# Side-chain swaps in a minibinder against RuvA

The surface covered by this binder combined exposed aromatic and proline rings, a glycine-rich loop and scattered charges. It belonged to the Holliday junction branch migration subunit RuvA of Chromobacterium violaceum. All structures and binding effects described here came from a model, and none was measured in an experiment.

Target sequence: MIGRLSGKLIEKLPPQVVVDVNGVGYEVDVPMTTFYQLPALGQPCTLFTHLAVREDAHLLYGFASKEERQTFRQLIKVTGIGAKIALAILSGMTADELAIAVASEDIKRLSAVPGIGKKTAERLVLELRGKLATGGNLTVPGGLPFAATPDEKSDIVNALLALGYNEKEAAAATKSLPADVTVSEGVRLALKSLMKV

Starting minibinder, 79 residues: GPLEGKTYAQVRQAILDLAAANGFEGYERNVEAMEKRARRKAREKGYSQAEYEANLLEMAKAMYLFNAYMFARLERDAQ

The two are predicted to dock like this:
Amino acid sequence: MIGRLSGKLIEKLPPQVVVDVNGVGYEVDVPMTTFYQLPALGQPCTLFTHLAVREDAHLLYGFASKEERQTFRQLIKVTGIGAKIALAILSGMTADELAIAVASEDIKRLSAVPGIGKKTAERLVLELRGKLATGGNLTVPGGLPFAATPDEKSDIVNALLALGYNEKEAAAATKSLPADVTVSEGVRLALKSLMKV
Amino acid sequence: GPLEGKTYAQVRQAILDLAAANGFEGYERNVEAMEKRARRKAREKGYSQAEYEANLLEMAKAMYLFNAYMFARLERDAQ
């Protein structure tokens, strides 16, 4: 229903912001990973929204990208994961970091989210395996070595270390990856390189 | 507010104390992830050291407020 809001950011009180669109103030709950990307008060912003209809309320959830919103929509389909818990997940990690955590079966990281215990973290891994978007927007601006950000390659390296490879192996496998590879696909390609038959 | 005048180190510890009080041990990974995002934003936006430090403090205060809100709601829902 309401899929996008573009307006002036007039209030910020985590997790809620208010976006003024031509005199209408929309109250929008956002994950902290979106909140940190928001401009100062009074500045224009755009949020990709999800409308949740409840018996006693209409709630807007807002995201910095369509990919984050899609991940939120996938999360709320998991048994035991409602909108509040999905917001908490995306407050502790980005959609891409969640995809890595699921792919690497990082139960400790998933269960560090408020409202998620070990059993729910295991369910997240099982039900989301292969279903999360792998960050199609992780394109490298400029195409040269510094166009791939250290954080993106750091996430791939950290996943390989979690799988038991040493730092030299992980760095070597990550260095050879195409600059426009997603983090999840980068881990898969790196693993193929490291597992030569 | 309750975090007015506090340094980053004080707010950082308050986040960890709040998490521990709500049964979340080892919350340092979540704080470190926030710190990593602050460094990434500073690089992308070309922040000076002062701008980076101010933004990091703002992010930490927001993280505290969010966690206080979420822990209270999750506790109520569990009852």
């Amino acid at each position: 229903m309401i899929g996008r809001l573009s307006g002036k950011l007039i209030e910020k009180l985590p997790p809620q912001v208010v976006v003024d669109v031509n005199g209408v103030g929309y109250e929008v709950d956002v994950p902290m990973t979106t909140f940190y990307q928001l401009p100062a008060l009074g500045q224009p912003c755009t949020l990709f929204t999800h409308l949740a209809v409840r018996e006693d309320a209409h709630l807007l959830y807002g995201f910095a990208s369509k990919e984050e919103r899609q991940t939120f929509r996938q999360l709320i389909k998991v048994t035991g994961i409602g909108a509040k818990i999905a917001l908490a997940i995306l407050s502790g990690m980005t959609a891409d970091e969640l995809a890595i955590a699921v792919a690497s079966e990082d139960i400790k990281r998933l269960s560090a989210v408020p409202g998620i215990g070990k059993k729910t973290a295991e369910r997240l891994v099982l039900e989301l395996r292969g279903k999360l978007a792998t960050g199609g927007n992780l394109t490298v601006p400029g195409g040269l070595p510094f166009a791939a950000t250290p954080d993106e390659k750091s996430d791939i390296v950290n996943a390989l270390l979690a799988l038991g490879y040493n730092e030299k192996e992980a760095a070597a496998a990550t260095k050879s990856l195409p600059a426009d590879v997603t983090v999840s696909e980068g881990v898969r390609l790196a693993l193929k390189s490291l597992m030569k038959v | 507010g309750p975090l007015e005048g506090k340094t980053y180190a004080q707010v950082r510890q308050a986040i960890l104390d709040l998490a521990a009080a709500n049964g979340f041990e080892g919350y340092e990974r979540n704080v470190e992830a926030m710190e990593k995002r602050a460094r990434r934003k500073a690089r992308e936006k070309g922040y000076s050291q002062a701008e980076y430090e101010a933004n990091l403090l703002e992010m930490a205060k927001a993280m505290y407020l969010f966690n206080a809100y979420m822990f209270a709601r999750l506790e109520r829902d569990a009852q």

The binder faced RuvA with helix 2, helix 3 and the loop preceding helix 2. Each trial made one swap in the current lead, meaning the best design up to that point, and was judged against it.

## Helices 2 and 3, from the R109 patch to the P14 loop

In trial 1, R29P in helix 2 was predicted to improve binding. The arginine had formed a salt bridge with target D106, but it also lay against the positively charged target R109. Proline rested on target A112 instead, and binder N30 gained a hydrogen bond to the backbone of that alanine. Relief of charge repulsion, together with the new bond, probably outweighed the lost salt bridge. R29P was carried forward.

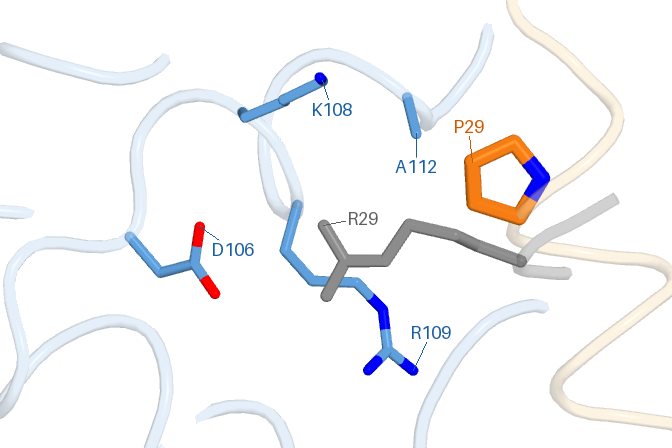
R29P beside target D106, K108, R109 and A112, with the old side chain in gray, the new one in orange and target residues in blue. Throughout, dashed lines are the polar contacts of just the one model drawn; a bond that most other predictions lack is treated as absent in the text.

Trial 2, A62M in helix 3, left predicted binding about the same. Alanine already touched target F35, and methionine kept that contact while reaching target P14 as well. The extra nonpolar surface brought no clear benefit, so alanine stayed.

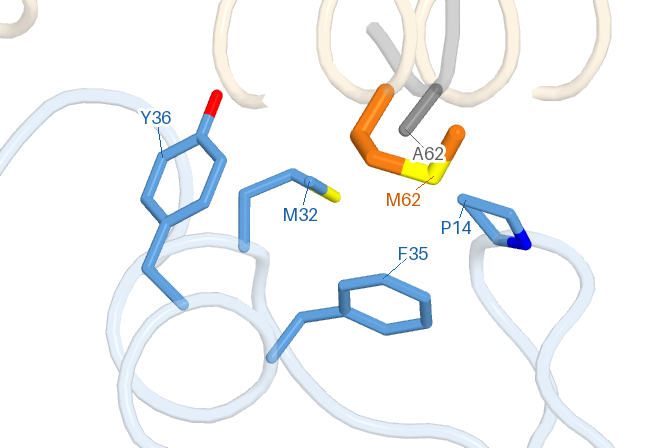
A62M with target P14, M32, F35 and Y36.

The calculation was indifferent to L65G, the helix 3 swap of trial 3. Leucine had leaned on target P14, which glycine only grazed. The binder also shifted, and its K41 gained a hydrogen bond to the backbone of target Y36. That bond may have offset the lost packing. The current lead kept its leucine.

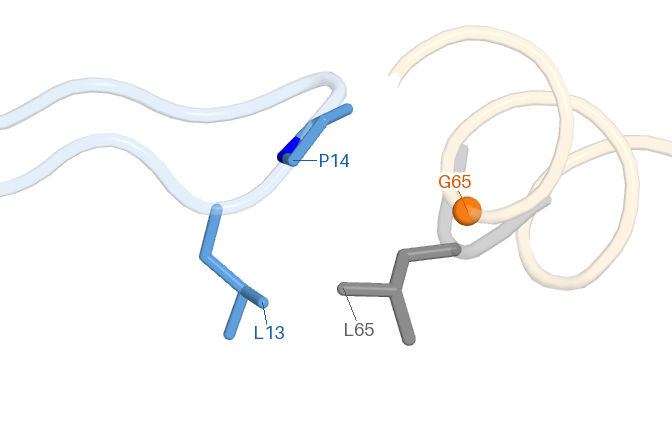
L65G next to target L13 and P14.

E44W, in trial 4, was neither favored nor disfavored by the calculation. Neither glutamate nor tryptophan made lasting contact with RuvA from this helix 2 position, so the large ring apparently had nothing to bury itself against. The swap was not kept.

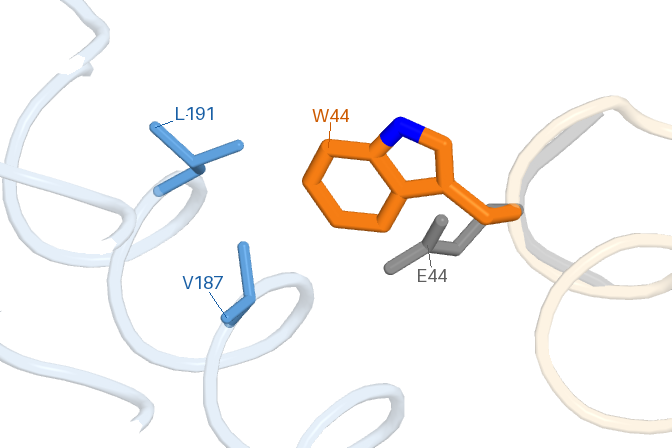
E44W with target V187 and L191, the old binder superimposed on the new pose.

Trial 5 tested F66L in helix 3, which was predicted to destabilize the complex severely. The phenylalanine had sat among target P15, M32, L87 and S91, joining parts of RuvA that lie far apart in sequence. With leucine, the binder could not be placed reliably, so its new contacts were unknown. A smaller, branched side chain probably could not fill the space the flat ring had covered. Binder F66 stayed.

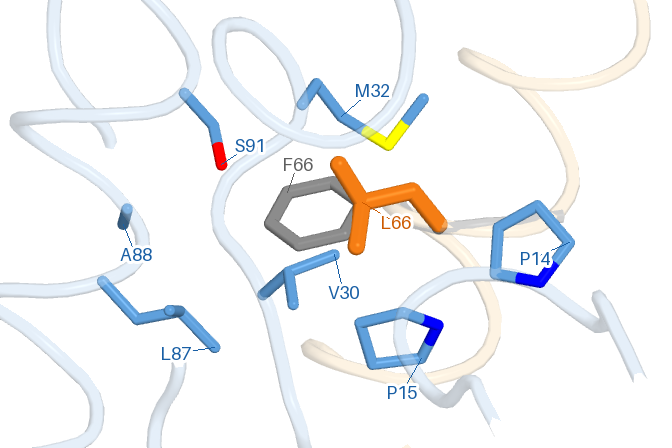
F66L, with the variant overlaid on the earlier design's pose, among target P14, P15, V30, M32, L87, A88 and S91.

In trial 6, A33L in helix 2 was disfavored by the calculation. Alanine had only brushed target G92 and R109, and the leucine variant gave no trustworthy binding arrangement. Light contact need not mean spare room, and crowding was one possible explanation. The alanine was retained.

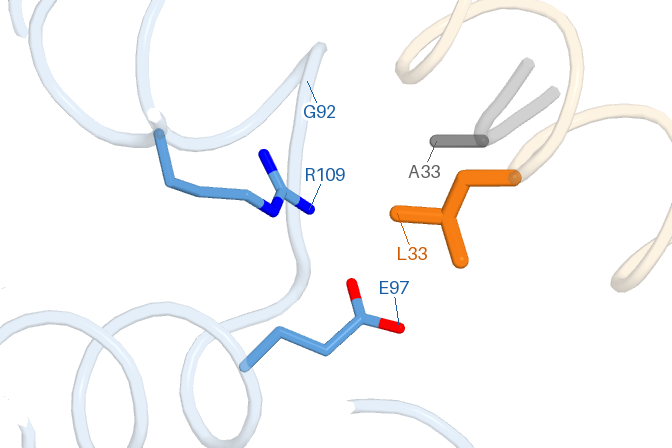
A33L near target G92, E97 and R109.

## The glycine-rich loop and the Y36 patch

Trial 7, F24K in the binder loop before helix 2, was predicted to stabilize the complex. Phenylalanine had lain across target A112, V113 and P114. Lysine kept the A112 contact and donated hydrogen bonds to the backbone of target S111 and I116. Loops often leave carbonyl oxygens exposed, and these seemed to suit an ammonium group on a flexible arm better than an aromatic ring.

Nearby contacts rearranged too. Binder Y27 moved from target P114 to A112, binder P29 met target R109, and binder N30 settled against target G92 while losing its hydrogen bond to target A112. F24K joined R29P in the current lead.

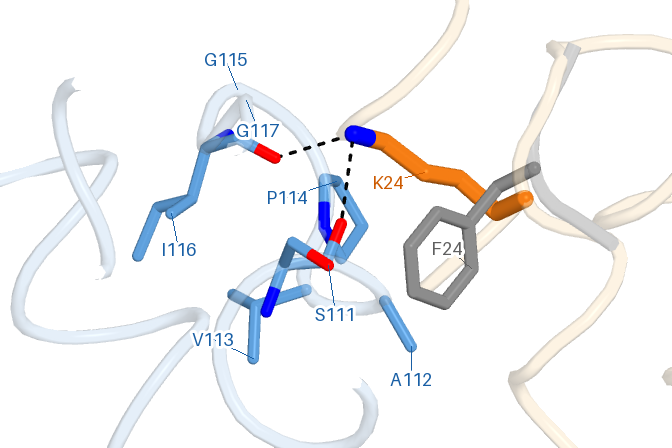
F24K along target S111 to G117, with the old binder superimposed on the new pose.

R37M, the helix 2 swap of trial 8, was strongly favored by the calculation. Arginine had made a salt bridge with target E97, whereas methionine nestled against target T33, Y36 and T94. Exposed salt bridges often yield little because both charges are already well hydrated, and the tyrosine ring and threonine methyl groups plausibly made a better setting for a nonpolar chain.

The predicted gain came despite several losses: binder Y27 left target A112, binder F66 left target L87, and the backbone of binder M59 gave up its hydrogen bond to target Y36. The current lead became F24K/R29P/R37M.

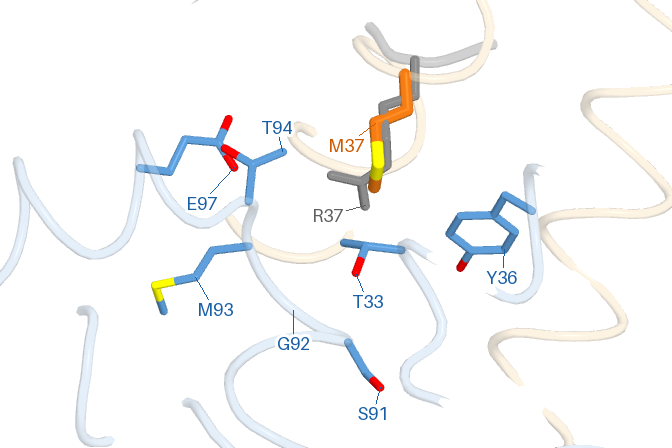
R37M among target T33, Y36, S91, G92, M93, T94 and E97.

In trial 9, L74W in helix 3 was predicted to impair binding. Leucine and tryptophan both rested on target G115, so the contacts did not explain the difference. The larger ring found no additional partner, and leucine remained.

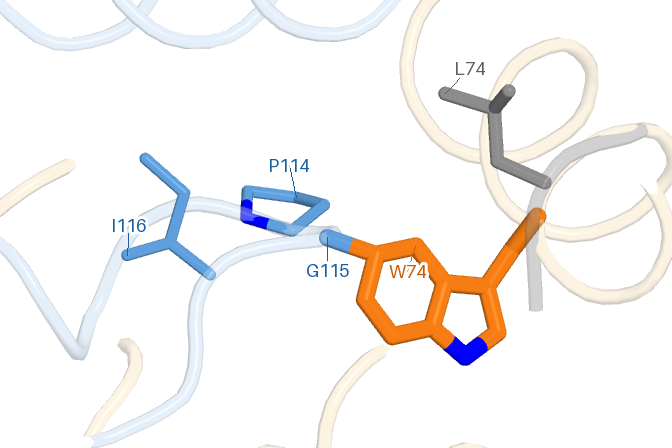
L74W by target P114, G115 and I116, with the old binder overlaid on the new pose.

Trial 10 returned to helix 2 with P29W, and predicted binding hardly moved. Proline had touched target R109, while tryptophan spread over target K108, R109 and A112. The position evidently tolerated uncharged side chains of very different sizes without rewarding the wider coverage. Proline was kept.

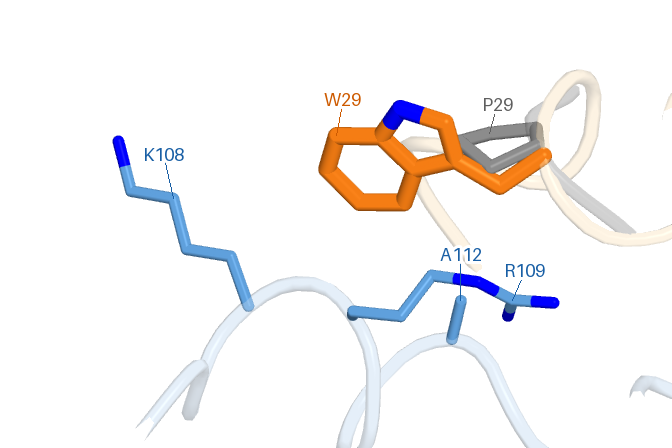
P29W with target K108, R109 and A112.

M63F, in helix 3, was heavily disfavored by the calculation in trial 11. Methionine had made only glancing contact with target M32, Y36 and S91, and phenylalanine skimmed just the first two. On helix 2, binder P29 lost its contact with target R109, and binder N30 lost a hydrogen bond to the same arginine. These distant losses suggested that the rigid ring had disturbed how the helices sat on RuvA. The swap was dropped.

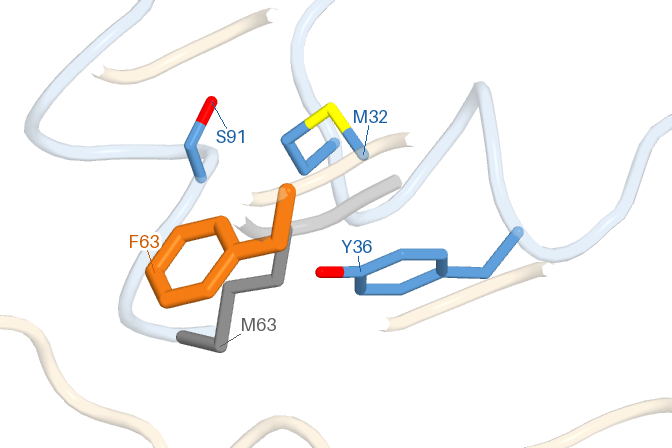
M63F facing target M32, Y36 and S91.

Trial 12, M34L in helix 2, was predicted to destabilize the complex. Both side chains lay against target Y36, leaving no obvious cause in the contacts. Unbranched methionine, with its polarizable sulfur, may simply have fitted the aromatic ring better, and it stayed in place.

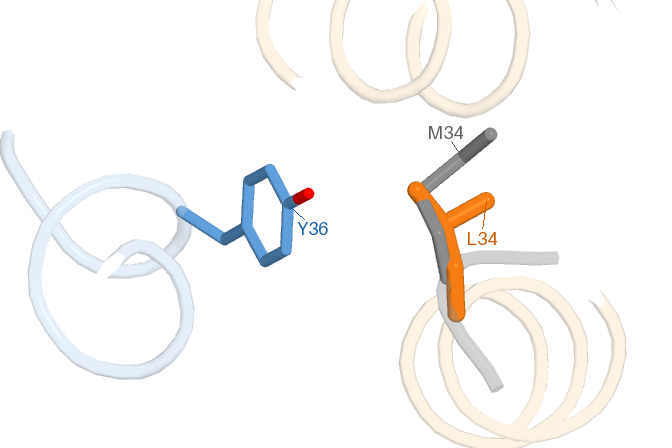
M34L beside target Y36.

## The P15 and M32 pocket and the edges of the interface

The calculation disfavored F66M, the helix 3 swap of trial 13. In the current lead, phenylalanine touched target P15, M32, A88 and S91. Methionine kept the first two but exchanged the others for target P14 and P31, and binder M70 came away from target K84. Binder K36 gained contacts with target G164 and Y165, as did binder R40 with target L163, without making up the difference. Since leucine had also fared poorly here, the pocket seemed to need the shape of the ring as well as a nonpolar surface. Phenylalanine was retained.

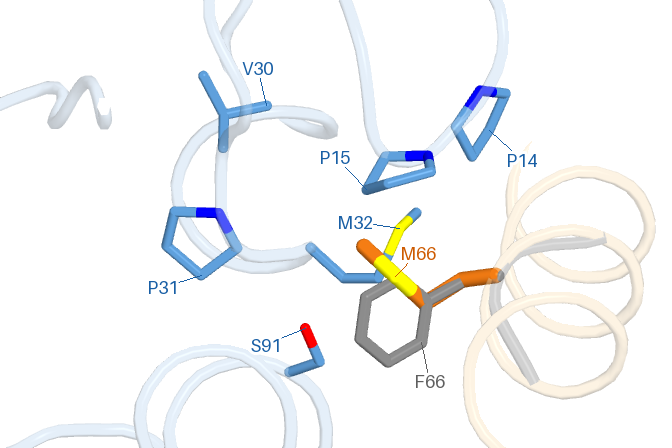
F66M with target P14, P15, V30, P31, M32 and S91, the old binder superimposed on the new pose.

In trial 14, R43E in helix 2 had no appreciable effect on predicted binding. Neither side chain engaged RuvA consistently in this comparison, which probably explained why a full charge reversal mattered so little. The current lead was unchanged.

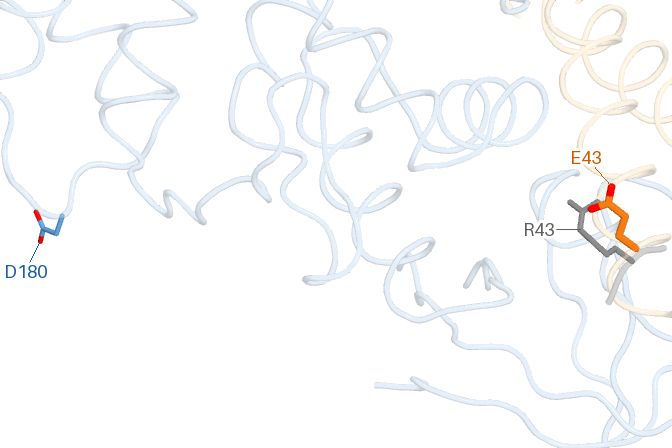
R43E shown with target D180.

Trial 15, N67M in helix 3, came out about even in the calculation. Asparagine had been at the edge of contact with target P114, and methionine found no regular partner. Little was lost or gained at the interface, and the swap was set aside.

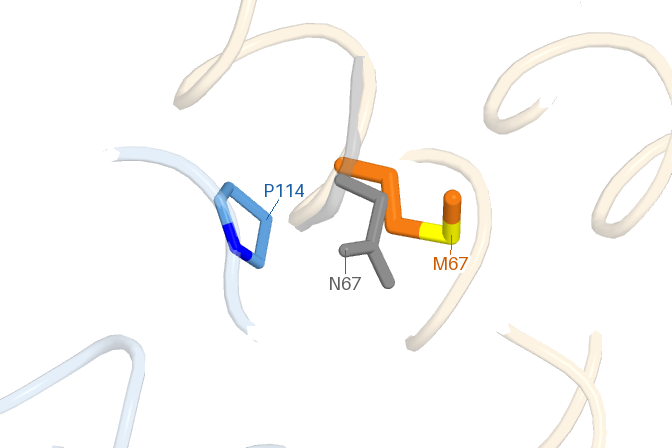
N67M shown with target P114.

## Charged sites at R109 and K84

P29E, in helix 2, was predicted to impair binding in trial 16. Glutamate preserved proline's contact with target R109 and added a salt bridge to it, but also came close to the negatively charged target D106. Elsewhere, binder Y27, M37 and M70 picked up contacts with target A112, Q37 and L87, respectively.

The situation mirrored that of the starting arginine. With opposite charges side by side on RuvA, either charge at binder position 29 attracted one and repelled the other. That could explain why proline outranked both, while uncharged tryptophan matched it. Proline stayed.

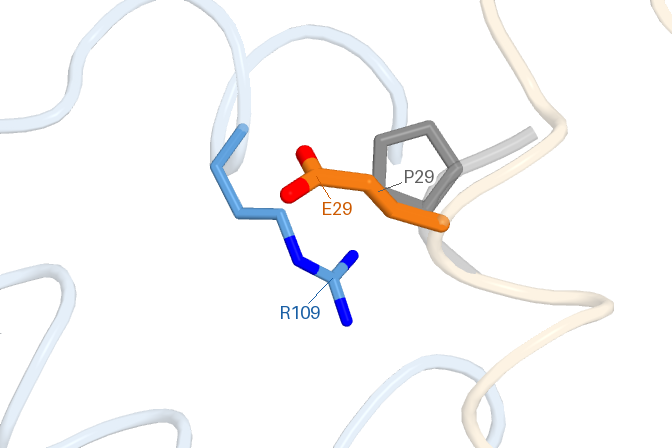
P29E next to target R109.

Trial 17 placed R73E in helix 3, and the swap was predicted to improve binding. Arginine had held a positive charge near target K84. Glutamate instead lay along that lysine and formed a salt bridge with it. Replacing repulsion with attraction was the likely source of the gain, and R73E entered the current lead.

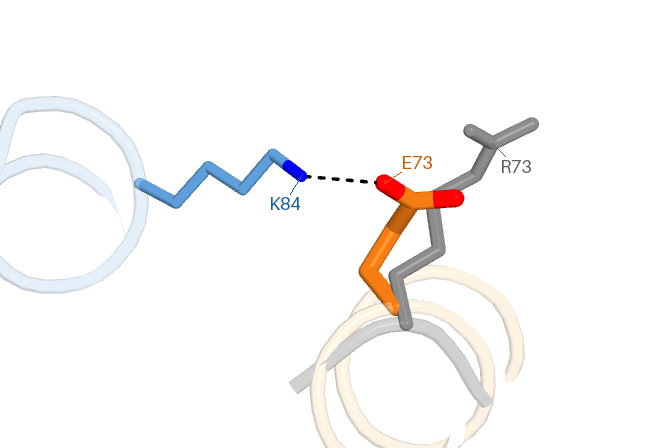
R73E beside target K84, with the old binder overlaid on the new pose.

In trial 18, E73V at the same position was disfavored by the calculation. Valine still touched target K84 but could not pair with its charge. Binder M70 and L74 lost their respective contacts with target A88 and G115, although binder K36 gained a hydrogen bond to target Y165. Glutamate had now outranked both a positive and a neutral residue, suggesting that the salt bridge contributed something beyond the removal of repulsion. Glutamate was kept.

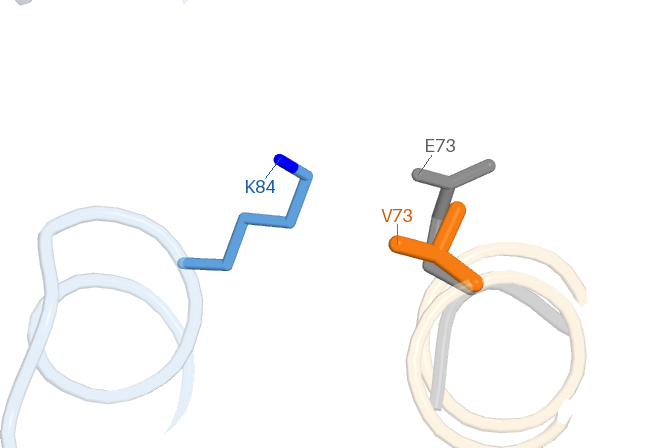
E73V beside target K84.

## The whole interface

The best design overall was F24K/R29P/R37M/R73E, which the calculation favored over the starting binder by a large margin and modelled with a confident interface.

Final sequence: GPLEGKTYAQVRQAILDLAAANGKEGYEPNVEAMEKMARRKAREKGYSQAEYEANLLEMAKAMYLFNAYMFAELERDAQ

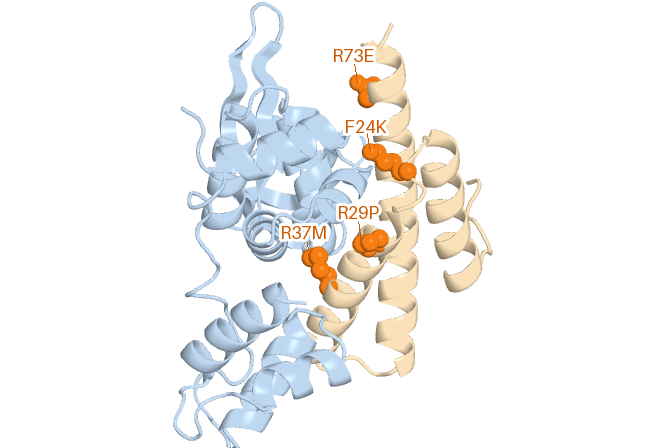
The final complex, with RuvA in pale blue, the binder in pale orange and the side chains that differ from the start as orange spheres.

The predictions favored a nonpolar center with closely fitted shapes. That meant phenylalanine at binder position 66, against target P15, M32, A88 and S91, and methionines at binder positions 34 and 37, around target Y36. Methionine at binder position 63 and alanine at 33 were preferred to the bulkier residues tried, despite their light contacts, and leucine was preferred to tryptophan at 74.

Around that center, the predictions favored matching RuvA's local polarity: lysine at binder position 24 for the backbone of target S111 and I116, an uncharged residue at binder position 29 near target D106 and R109, and glutamate at binder position 73, which joined binder D77 in pairing with target K84. They argued against placing like charges together, giving up the ring at binder position 66, or treating leucine and methionine as interchangeable beside target Y36. Extra reach alone, as at binder positions 29 and 62, earned no predicted benefit.